Side-chain substitutions in a minibinder for ribosomal RNA large subunit methyltransferase H

The target, ribosomal RNA large subunit methyltransferase H, is modelled with this sequence: MEITIVAVGKIKERYLKEGIAEYLKRLSPYARLAVIEVDDENAPENLSPAEAEKVVKKEGERILAKITPSSFVIALDLKGKNLSSEEFAHFISEKNLYGQSKLTFIIGGSLGLSREVLERADFKLSFGRMTYPHQLMRLILLEQIYRAFKIIRGEPYHK

The starting minibinder has this sequence: MSLEEFIEDLERAVELAKEIAEAAADGDDEALEELLEEFAEVDKRIDEYADENGDPDEIYEWARELWR

A model of the two together, with the target as the first chain:
């Protein structure tokens, strides 16, 4: 199974980069994982709604350029479906079983995802109602994926 | 802030990031609210230290060990 994470913006915090690298190492026996970072837009603090929409649209164009046409696309979206760890494990297992072995997860910037990206998505996933700092979203996603593979394989989960 | 206090904040930030990821997977919104509030405070102090003293590579090799 191939899993690509397309994320807007760079992680500035070196200690978080080390955490992402550790999760990628832990996941390597289960899947080929890659993280693709696309540039964010510089956004002033006092964005009008129209300016914010332009930022999100430009970021969306960069995201779409990185999506392999044949992949199953999962957008991380606050209004998406919230899955339990068992439901998410089942979701991943079914995709692999039915020949959808290329998954692309999308993490937007601080202003969210464009309409065009959400329309491209085959599924919208939520981690509940909490708003997370965008620099933690990669770690949160990687933990969910790791937990899912441990469930699929019936292996002990390590914290 | 001293180097020792920075190292303690770094250790705490890594611990918090792990706990936040786990609580998100568990759907524990009450724990998440508290953890995210503390993470923001600790991350701010880490950023302030880096702004004043630079971003020393040797200290972040310590962070790598904390994740393992």

All structures and outcomes here are computer predictions, and none has been measured.

The first candidate changes the binder's Phe39 to Ser and Ala63 to Leu. Predicted affinity decreases sharply. In the starting design, Phe39 lies against the target's Tyr15 and Leu136, and Ala63 also touches Tyr15; the candidate has no reliable binding orientation. Serine removes a broad nonpolar surface while leucine adds bulk, and either could upset the fit around that tyrosine. The starting design remains the current lead.

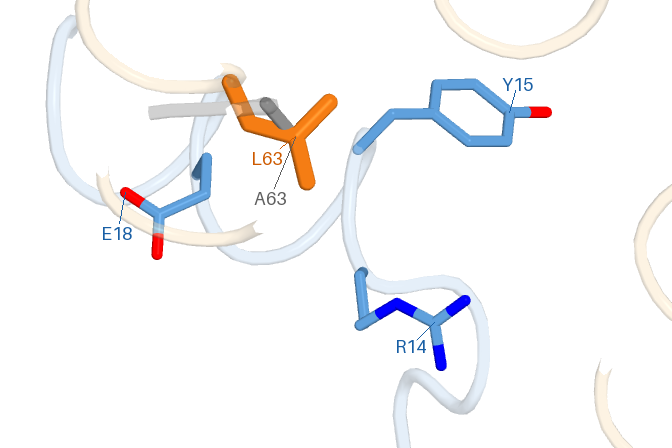
Ala63 to Leu near the target's Arg14, Tyr15 and Glu18, with the old side chain gray, the new one orange and target residues blue. In every panel, a dashed line is a polar contact in that particular model; the text goes by what most predictions agree on, which may be fewer bonds.

Changing the binder's Ala25 to Lys and Asp26 to Asn has a negative predicted effect. Both original residues meet the target's Arg147, alanine by packing and aspartate through a salt bridge. Asn26 holds no lasting contact, and Lys25 brings a positive charge beside the arginine. Although the binder's Glu22 takes up a salt bridge to Arg147, the local charge balance probably suffers.

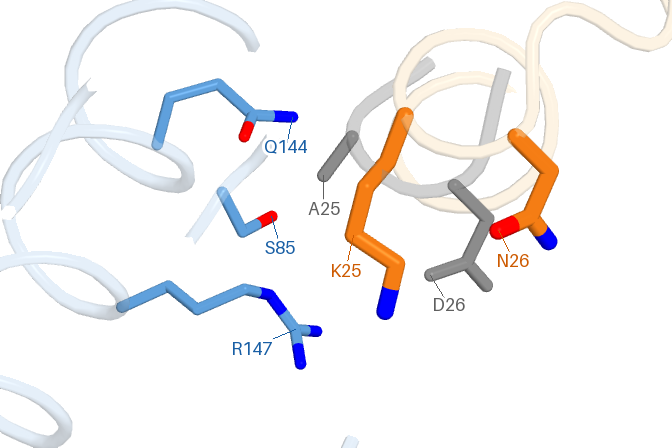
Ala25 to Lys and Asp26 to Asn, with the target's Ser85, Gln144 and Arg147.

With Ala63 to Ile and Trp67 to Tyr, the binder ranks lower than the current lead. Ile63 still touches the target's Tyr15. Tyr67 reproduces the tryptophan's packing on the target's Glu18, Gly19, Glu22 and Leu139, along with its hydrogen bonds to the Tyr15 backbone and Arg26. These unchanged contacts leave the decline unexplained.

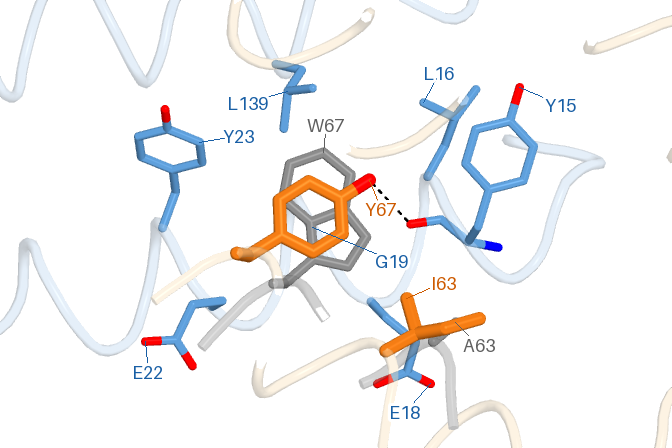
Trp67 to Tyr and Ala63 to Ile, with target residues including Tyr15, Glu18, Gly19, Glu22 and Leu139.

The next candidate combines Val14 to Glu with Ala17 to Pro in the binder's first helix. The predicted effect is strongly negative. Val14 originally packs against the target's Tyr15, and Ala17 grazes its Leu16 and Leu136, but the altered binder cannot be placed with confidence. Proline lacks the backbone hydrogen that a helix needs, and glutamate puts charge into a nonpolar contact, so both are plausible causes.

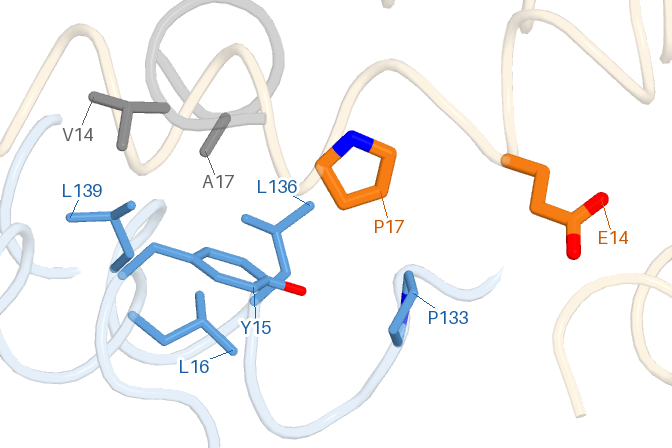
Ala17 to Pro and Val14 to Glu, with target residues including Tyr15, Leu16 and Leu136.

Substituting the binder's Ala21 to Lys and Ile46 to Val decreases predicted affinity steeply. Ala21 sits against the target's Glu143 in the current lead, while Ile46 only brushes its Tyr15. No dependable complex emerges for the candidate. Lysine might seem a natural partner for glutamate, but a site that fits a methyl group may have no room for it; the shortened residue 46 could also contribute.

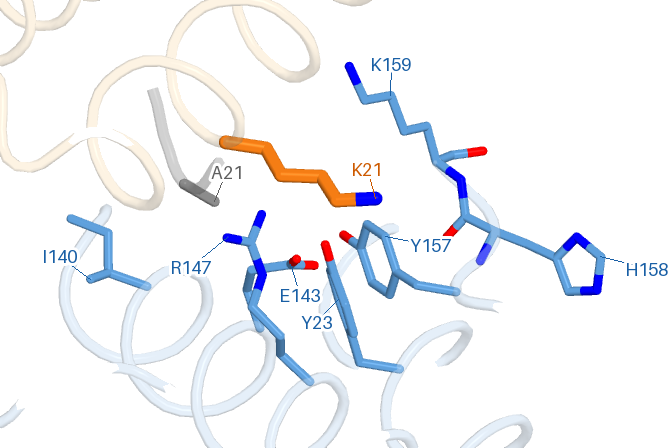
Ala21 to Lys laid onto the earlier pose, with target residues including Ile140, Glu143 and Arg147.

A binder carrying Ala24 to Lys and Trp67 to Phe ranks far lower. Its position on the target is uncertain, so only the old contacts offer clues. Ala24 rests on the target's Tyr132, where a long charged chain may fit poorly. Phenylalanine keeps position 67 aromatic but offers less surface than tryptophan and no side-chain hydrogen bond donor.

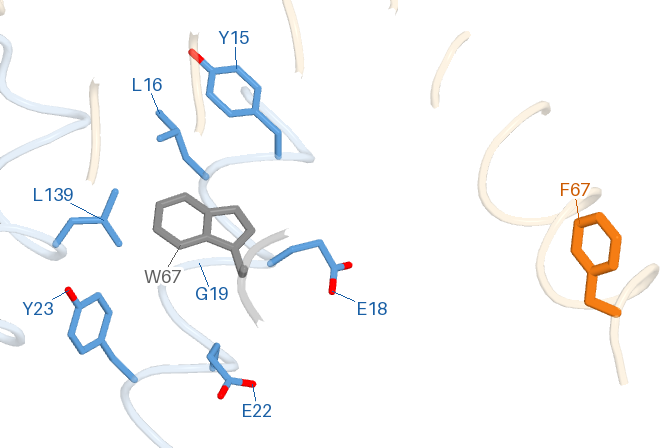
Trp67 to Phe laid onto the earlier pose, with target residues including Tyr15, Gly19 and Leu139.

When the binder's Glu22 goes to Arg and Trp67 to Lys, predicted affinity decreases greatly. Arg22 keeps the contact with the target's Lys159 and reaches Tyr157, but it sets positive charge beside positive charge. Lys67 loses all of the tryptophan's packing and hydrogen bonds. A flexible amine appears to be a poor replacement for a flat ring lying along the target helix.

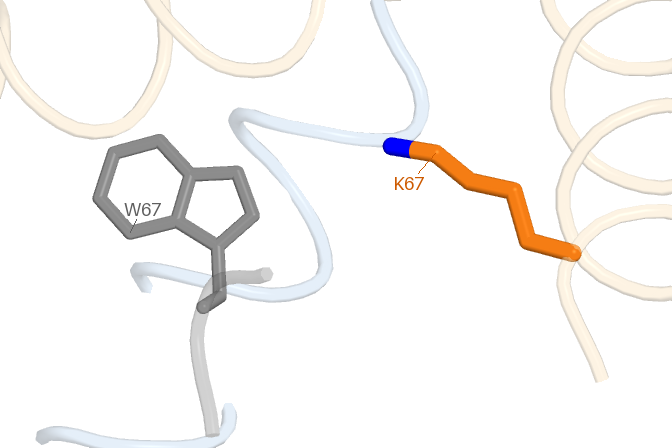
Trp67 to Lys, with the old binder laid onto the new pose and no target residue near enough to draw.

Asp29 to Tyr and Glu61 to Asp, made together in the binder, increase predicted affinity. Asp29 hardly reaches the target's Met130, whereas the tyrosine ring packs against it, a favorable pairing of aromatic and sulfur-containing side chains. Position 61 has no persistent target contact before or after, and the salt bridge to the target's Arg14 passes from the binder's Asp57 to Asp55. The added packing is the likelier cause, though it is not tested alone. This candidate becomes the current lead.

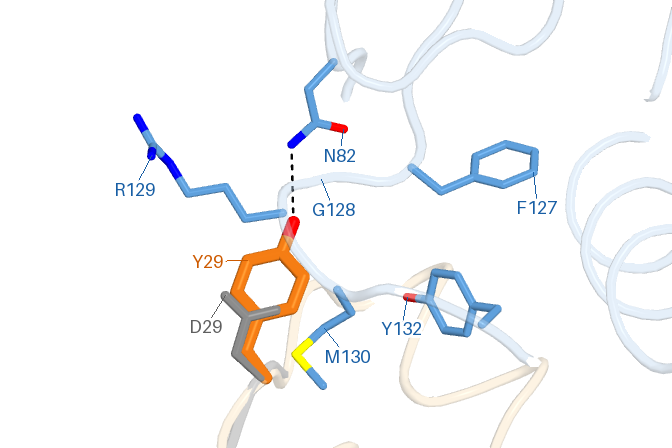
Asp29 to Tyr, with target residues including Phe127, Gly128 and Met130.

The binder next receives Glu22 to Gln and Leu32 to Phe, and it ranks well below the current lead. Gln22 turns a marginal position into a hydrogen bond with the target's Arg147 and packing on Lys159. Phe32, however, leaves the leucine's site on the target's Met130 and Tyr132 for Ile140. The binder's Ile20 and Ala24 also lose Tyr132, and Tyr29 loses Met130, suggesting that the larger ring disturbs a closely fitted cluster.

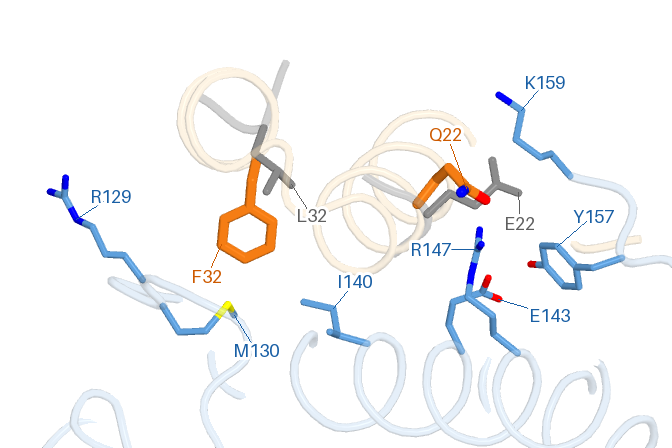
Glu22 to Gln and Leu32 to Phe, with target residues including Met130, Ile140, Arg147 and Lys159.

For Leu32 to Ala with Asp43 to His, the predicted effect is negative. The binder's His43 keeps a hydrogen bond to the target's Tyr15 and gives up one to Gln135, while replacing a like-charge approach to Glu13 with a hydrogen bond and packing. That looks chemically reasonable, but Ala32 scarcely reaches the target's Met130 and Tyr132. The lost nonpolar contact may outweigh any benefit from histidine.

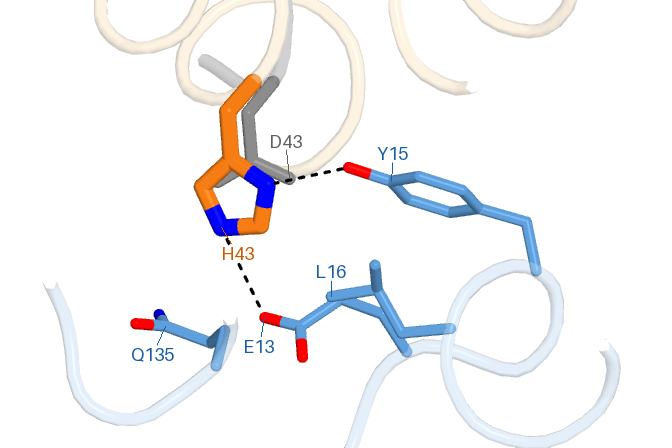
Asp43 to His, with the target's Glu13, Tyr15, Leu16 and Gln135.

Predicted affinity decreases with the binder substitutions Leu36 to Ile and Ala63 to Asp. Isoleucine preserves the packing on the target's Tyr132 and Pro133. Asp63 forms a salt bridge with the target's Arg14 but abandons the alanine's contacts with Tyr15 and Glu18. An exposed ion pair often gains little over solvation by water, so it may not repay the lost packing.

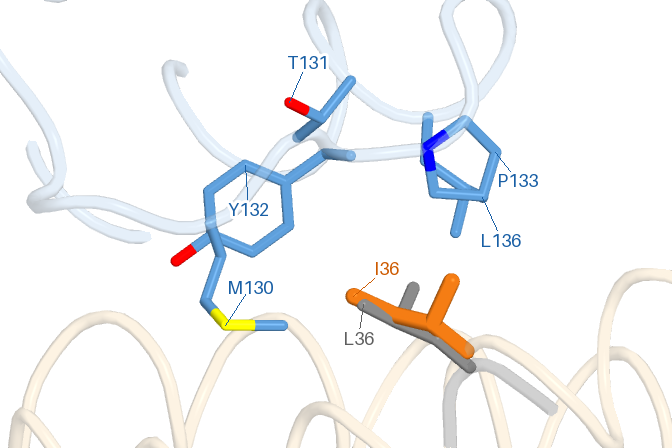
Leu36 to Ile, with target residues including Tyr132, Pro133 and Leu136.

Pairing Val14 to Leu with Ala25 to Gln in the binder has a large negative predicted effect. In the current lead, Val14 touches the target's Tyr15, and Ala25 sits close enough to pack on Arg147 and make a backbone hydrogen bond to Ser85. The candidate finds no convincing placement. Both substitutions enlarge a side chain, so crowding is a possible cause.

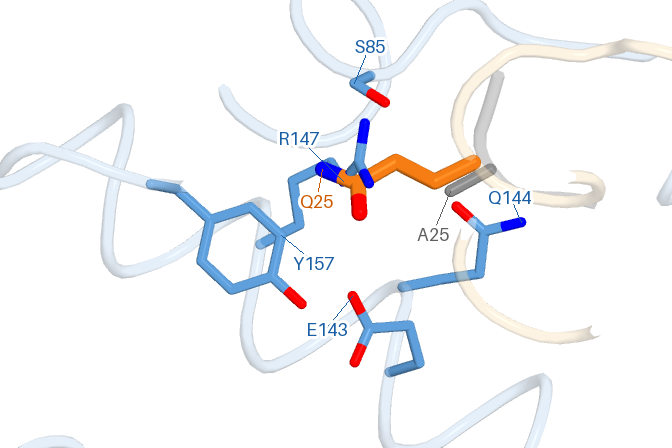
Ala25 to Gln laid onto the earlier pose, with target residues including Ser85, Gln144 and Arg147.

The candidate with Val14 to Ala and Trp67 to Arg ranks lower. The binder's Ala14 still meets the target's Tyr15, but Arg67, like lysine before it, makes no sustained contact. The binder's Leu10, Asp43 and Ile46 lose their interactions with Tyr15 too, which suggests that the tryptophan helps hold this whole end of the interface in place.

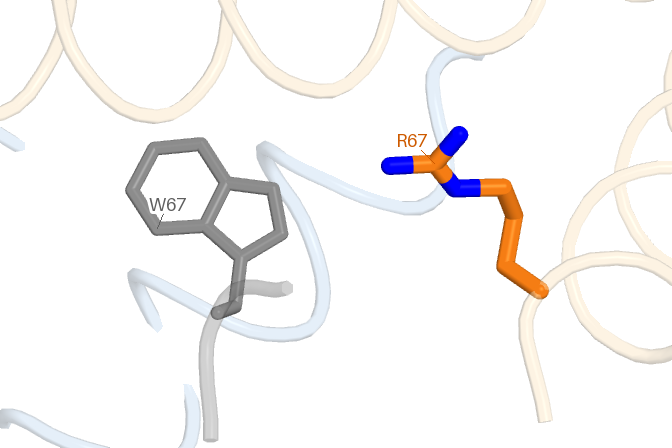
Trp67 to Arg, with the old binder laid onto the new pose and no target residue within drawing range.

Changing the binder's Ala24 to Val and Pro56 to Leu has a positive predicted effect. Alanine touches only the target's Tyr132, while valine also reaches Phe127 and Ile140, apparently filling spare room among nonpolar side chains. The binder's Ala21 gains a backbone hydrogen bond to the target's Gln144, although Tyr29 slips off Met130. Loop position 56 has no stable target contact in either form, so any contribution from it is probably indirect. Both substitutions pass into the current lead.

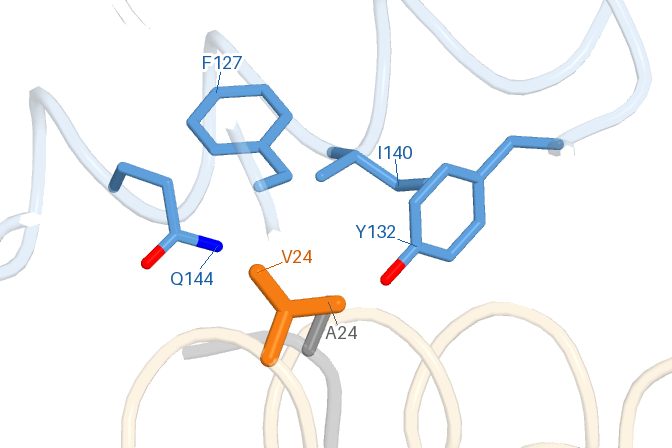
Ala24 to Val, with the target's Phe127, Tyr132, Ile140 and Gln144.

Leu32 to Ala and Trp67 to Arg are now combined in the binder, and predicted affinity decreases markedly. Ala32 keeps only a faint touch on the target's Met130 and Tyr132, and Arg67 retains none of the tryptophan's contacts. The binder's Ile20 also separates from the target's Leu136 and Ile140. Weakening two separate anchors seems to loosen the packing between them.

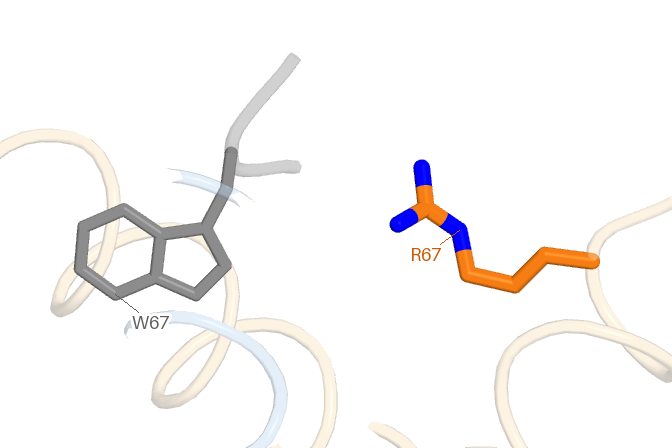
Trp67 to Arg, shown with the old binder on the new pose, where no target residue is close enough to appear.

With Glu19 to Gln and Arg64 to Glu, the binder ranks higher. Position 19 stays out of regular contact with the target. Glu64 gives up the arginine's salt bridge to the target's Glu18 but still packs on that residue, with a hydrogen bond involving the backbone. The binder's Asp61 no longer crowds the charge of Glu18, and Asp47 gains packing on the target's Lys12. These small adjustments do not clearly explain why trading away a salt bridge accompanies a gain. The candidate takes over as the current lead.

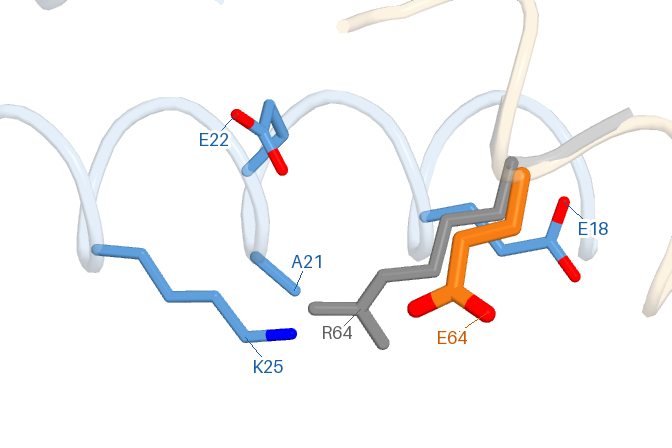
Arg64 to Glu, with the target's Glu18, Ala21, Glu22 and Lys25.

The predicted effect of the binder substitutions Val14 to Gly and Asp43 to Glu is strongly negative. The binder adopts a different orientation: Gly14 loses the valine's slight contact with the target's Tyr15, and Glu43 lies on Gly128 and Met130 instead of hydrogen bonding to that tyrosine. Glycine may destabilize the helix, or the longer acid may fit poorly near the target's Glu13.

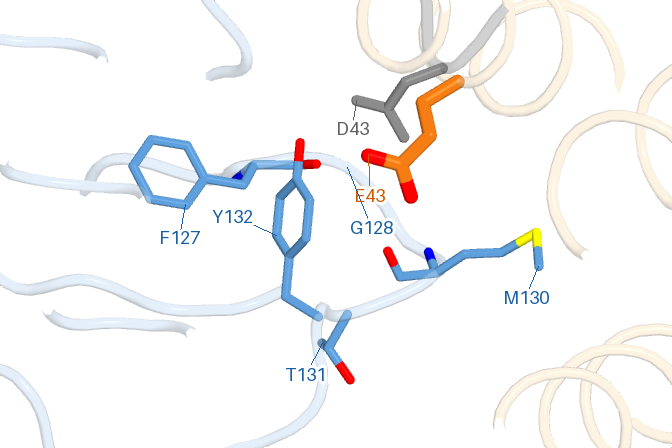
Asp43 to Glu, with the old binder laid onto the new pose and target residues including Gly128 and Met130.

A binder with Leu32 to Ala and Trp67 to Lys ranks far below the current lead. Again alanine falls short of filling the space beside the target's Met130 and Tyr132, the basic residue at 67 disengages, and the binder's Ile20 loses the target's Leu136 and Ile140. The resemblance to the arginine candidate suggests that neither long cation can stand in for the ring.

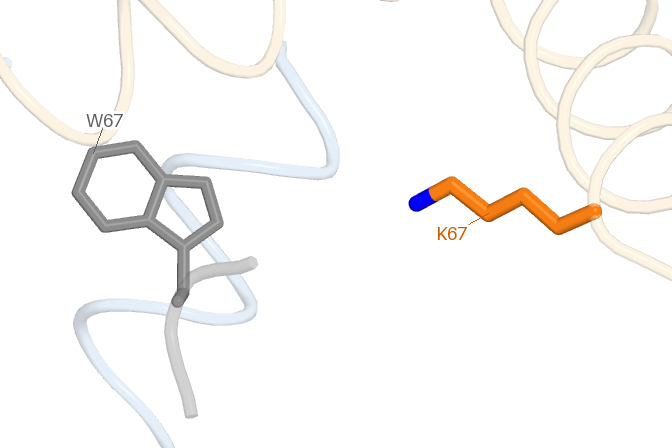
Trp67 to Lys, with the old binder overlaid on the new pose and no target residue close enough to show.

Changing the binder's Val14 to Gly and Tyr60 to Glu decreases predicted affinity by a wide margin. Position 14 grazes the target's Tyr15 both before and after. Glu60 keeps the packing on the target's Arg14 but loses Tyr15, and as the binder shifts, its Tyr29 leaves the target's Phe127 and Gly128. The missing ring may matter, but glycine is shared with another poorly ranked candidate and could be responsible.

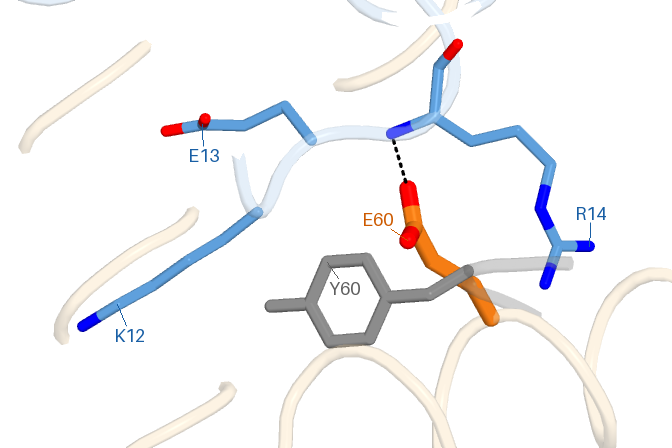
Tyr60 to Glu, with the old binder laid onto the new pose and the target's Lys12, Glu13 and Arg14.

The best design carries Asp29 to Tyr, Glu61 to Asp, Ala24 to Val, Pro56 to Leu, Glu19 to Gln and Arg64 to Glu. It ranks far higher than the starting design and has a confidently predicted interface. Its sequence is: MSLEEFIEDLERAVELAKQIAEAVADGDYEALEELLEEFAEVDKRIDEYADENGDLDEIYDWAEELWR

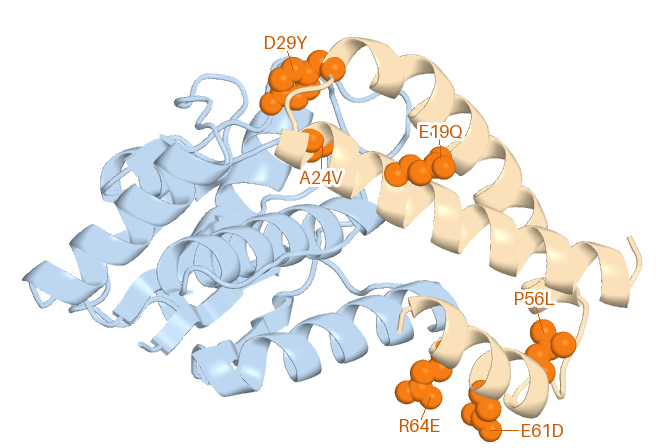
The final complex, with the target pale blue, the binder pale orange and side chains that differ from the start as orange spheres.

The predictions favor a binder that covers two largely nonpolar areas, although paired substitutions leave each residue's role an inference. Around the target's Tyr15, they favor the binder's aromatic Phe39 and Tyr60, a hydrogen bond from Asp43, and Trp67 lying along the adjoining helix. Around the target's Phe127, Met130, Tyr132 and Ile140, they favor well-fitted aliphatic side chains at binder positions 20, 24, 32 and 36, with Tyr29 at the edge. Valine appears to suit position 24 and leucine position 32.

At the rim, the predictions favor acidic binder residues facing target cations: Asp26 at Arg147, Asp47 and Asp51 at Lys12, and Asp57 and Asp61 at Arg14. They favor keeping alanine at binder positions 21, 25 and 63 and valine at 14. They argue against proline or glycine in the binder's first helix, added positive charge near the target's Arg147 and Lys159, replacing the binder's Trp67, and giving up close packing for a new polar contact.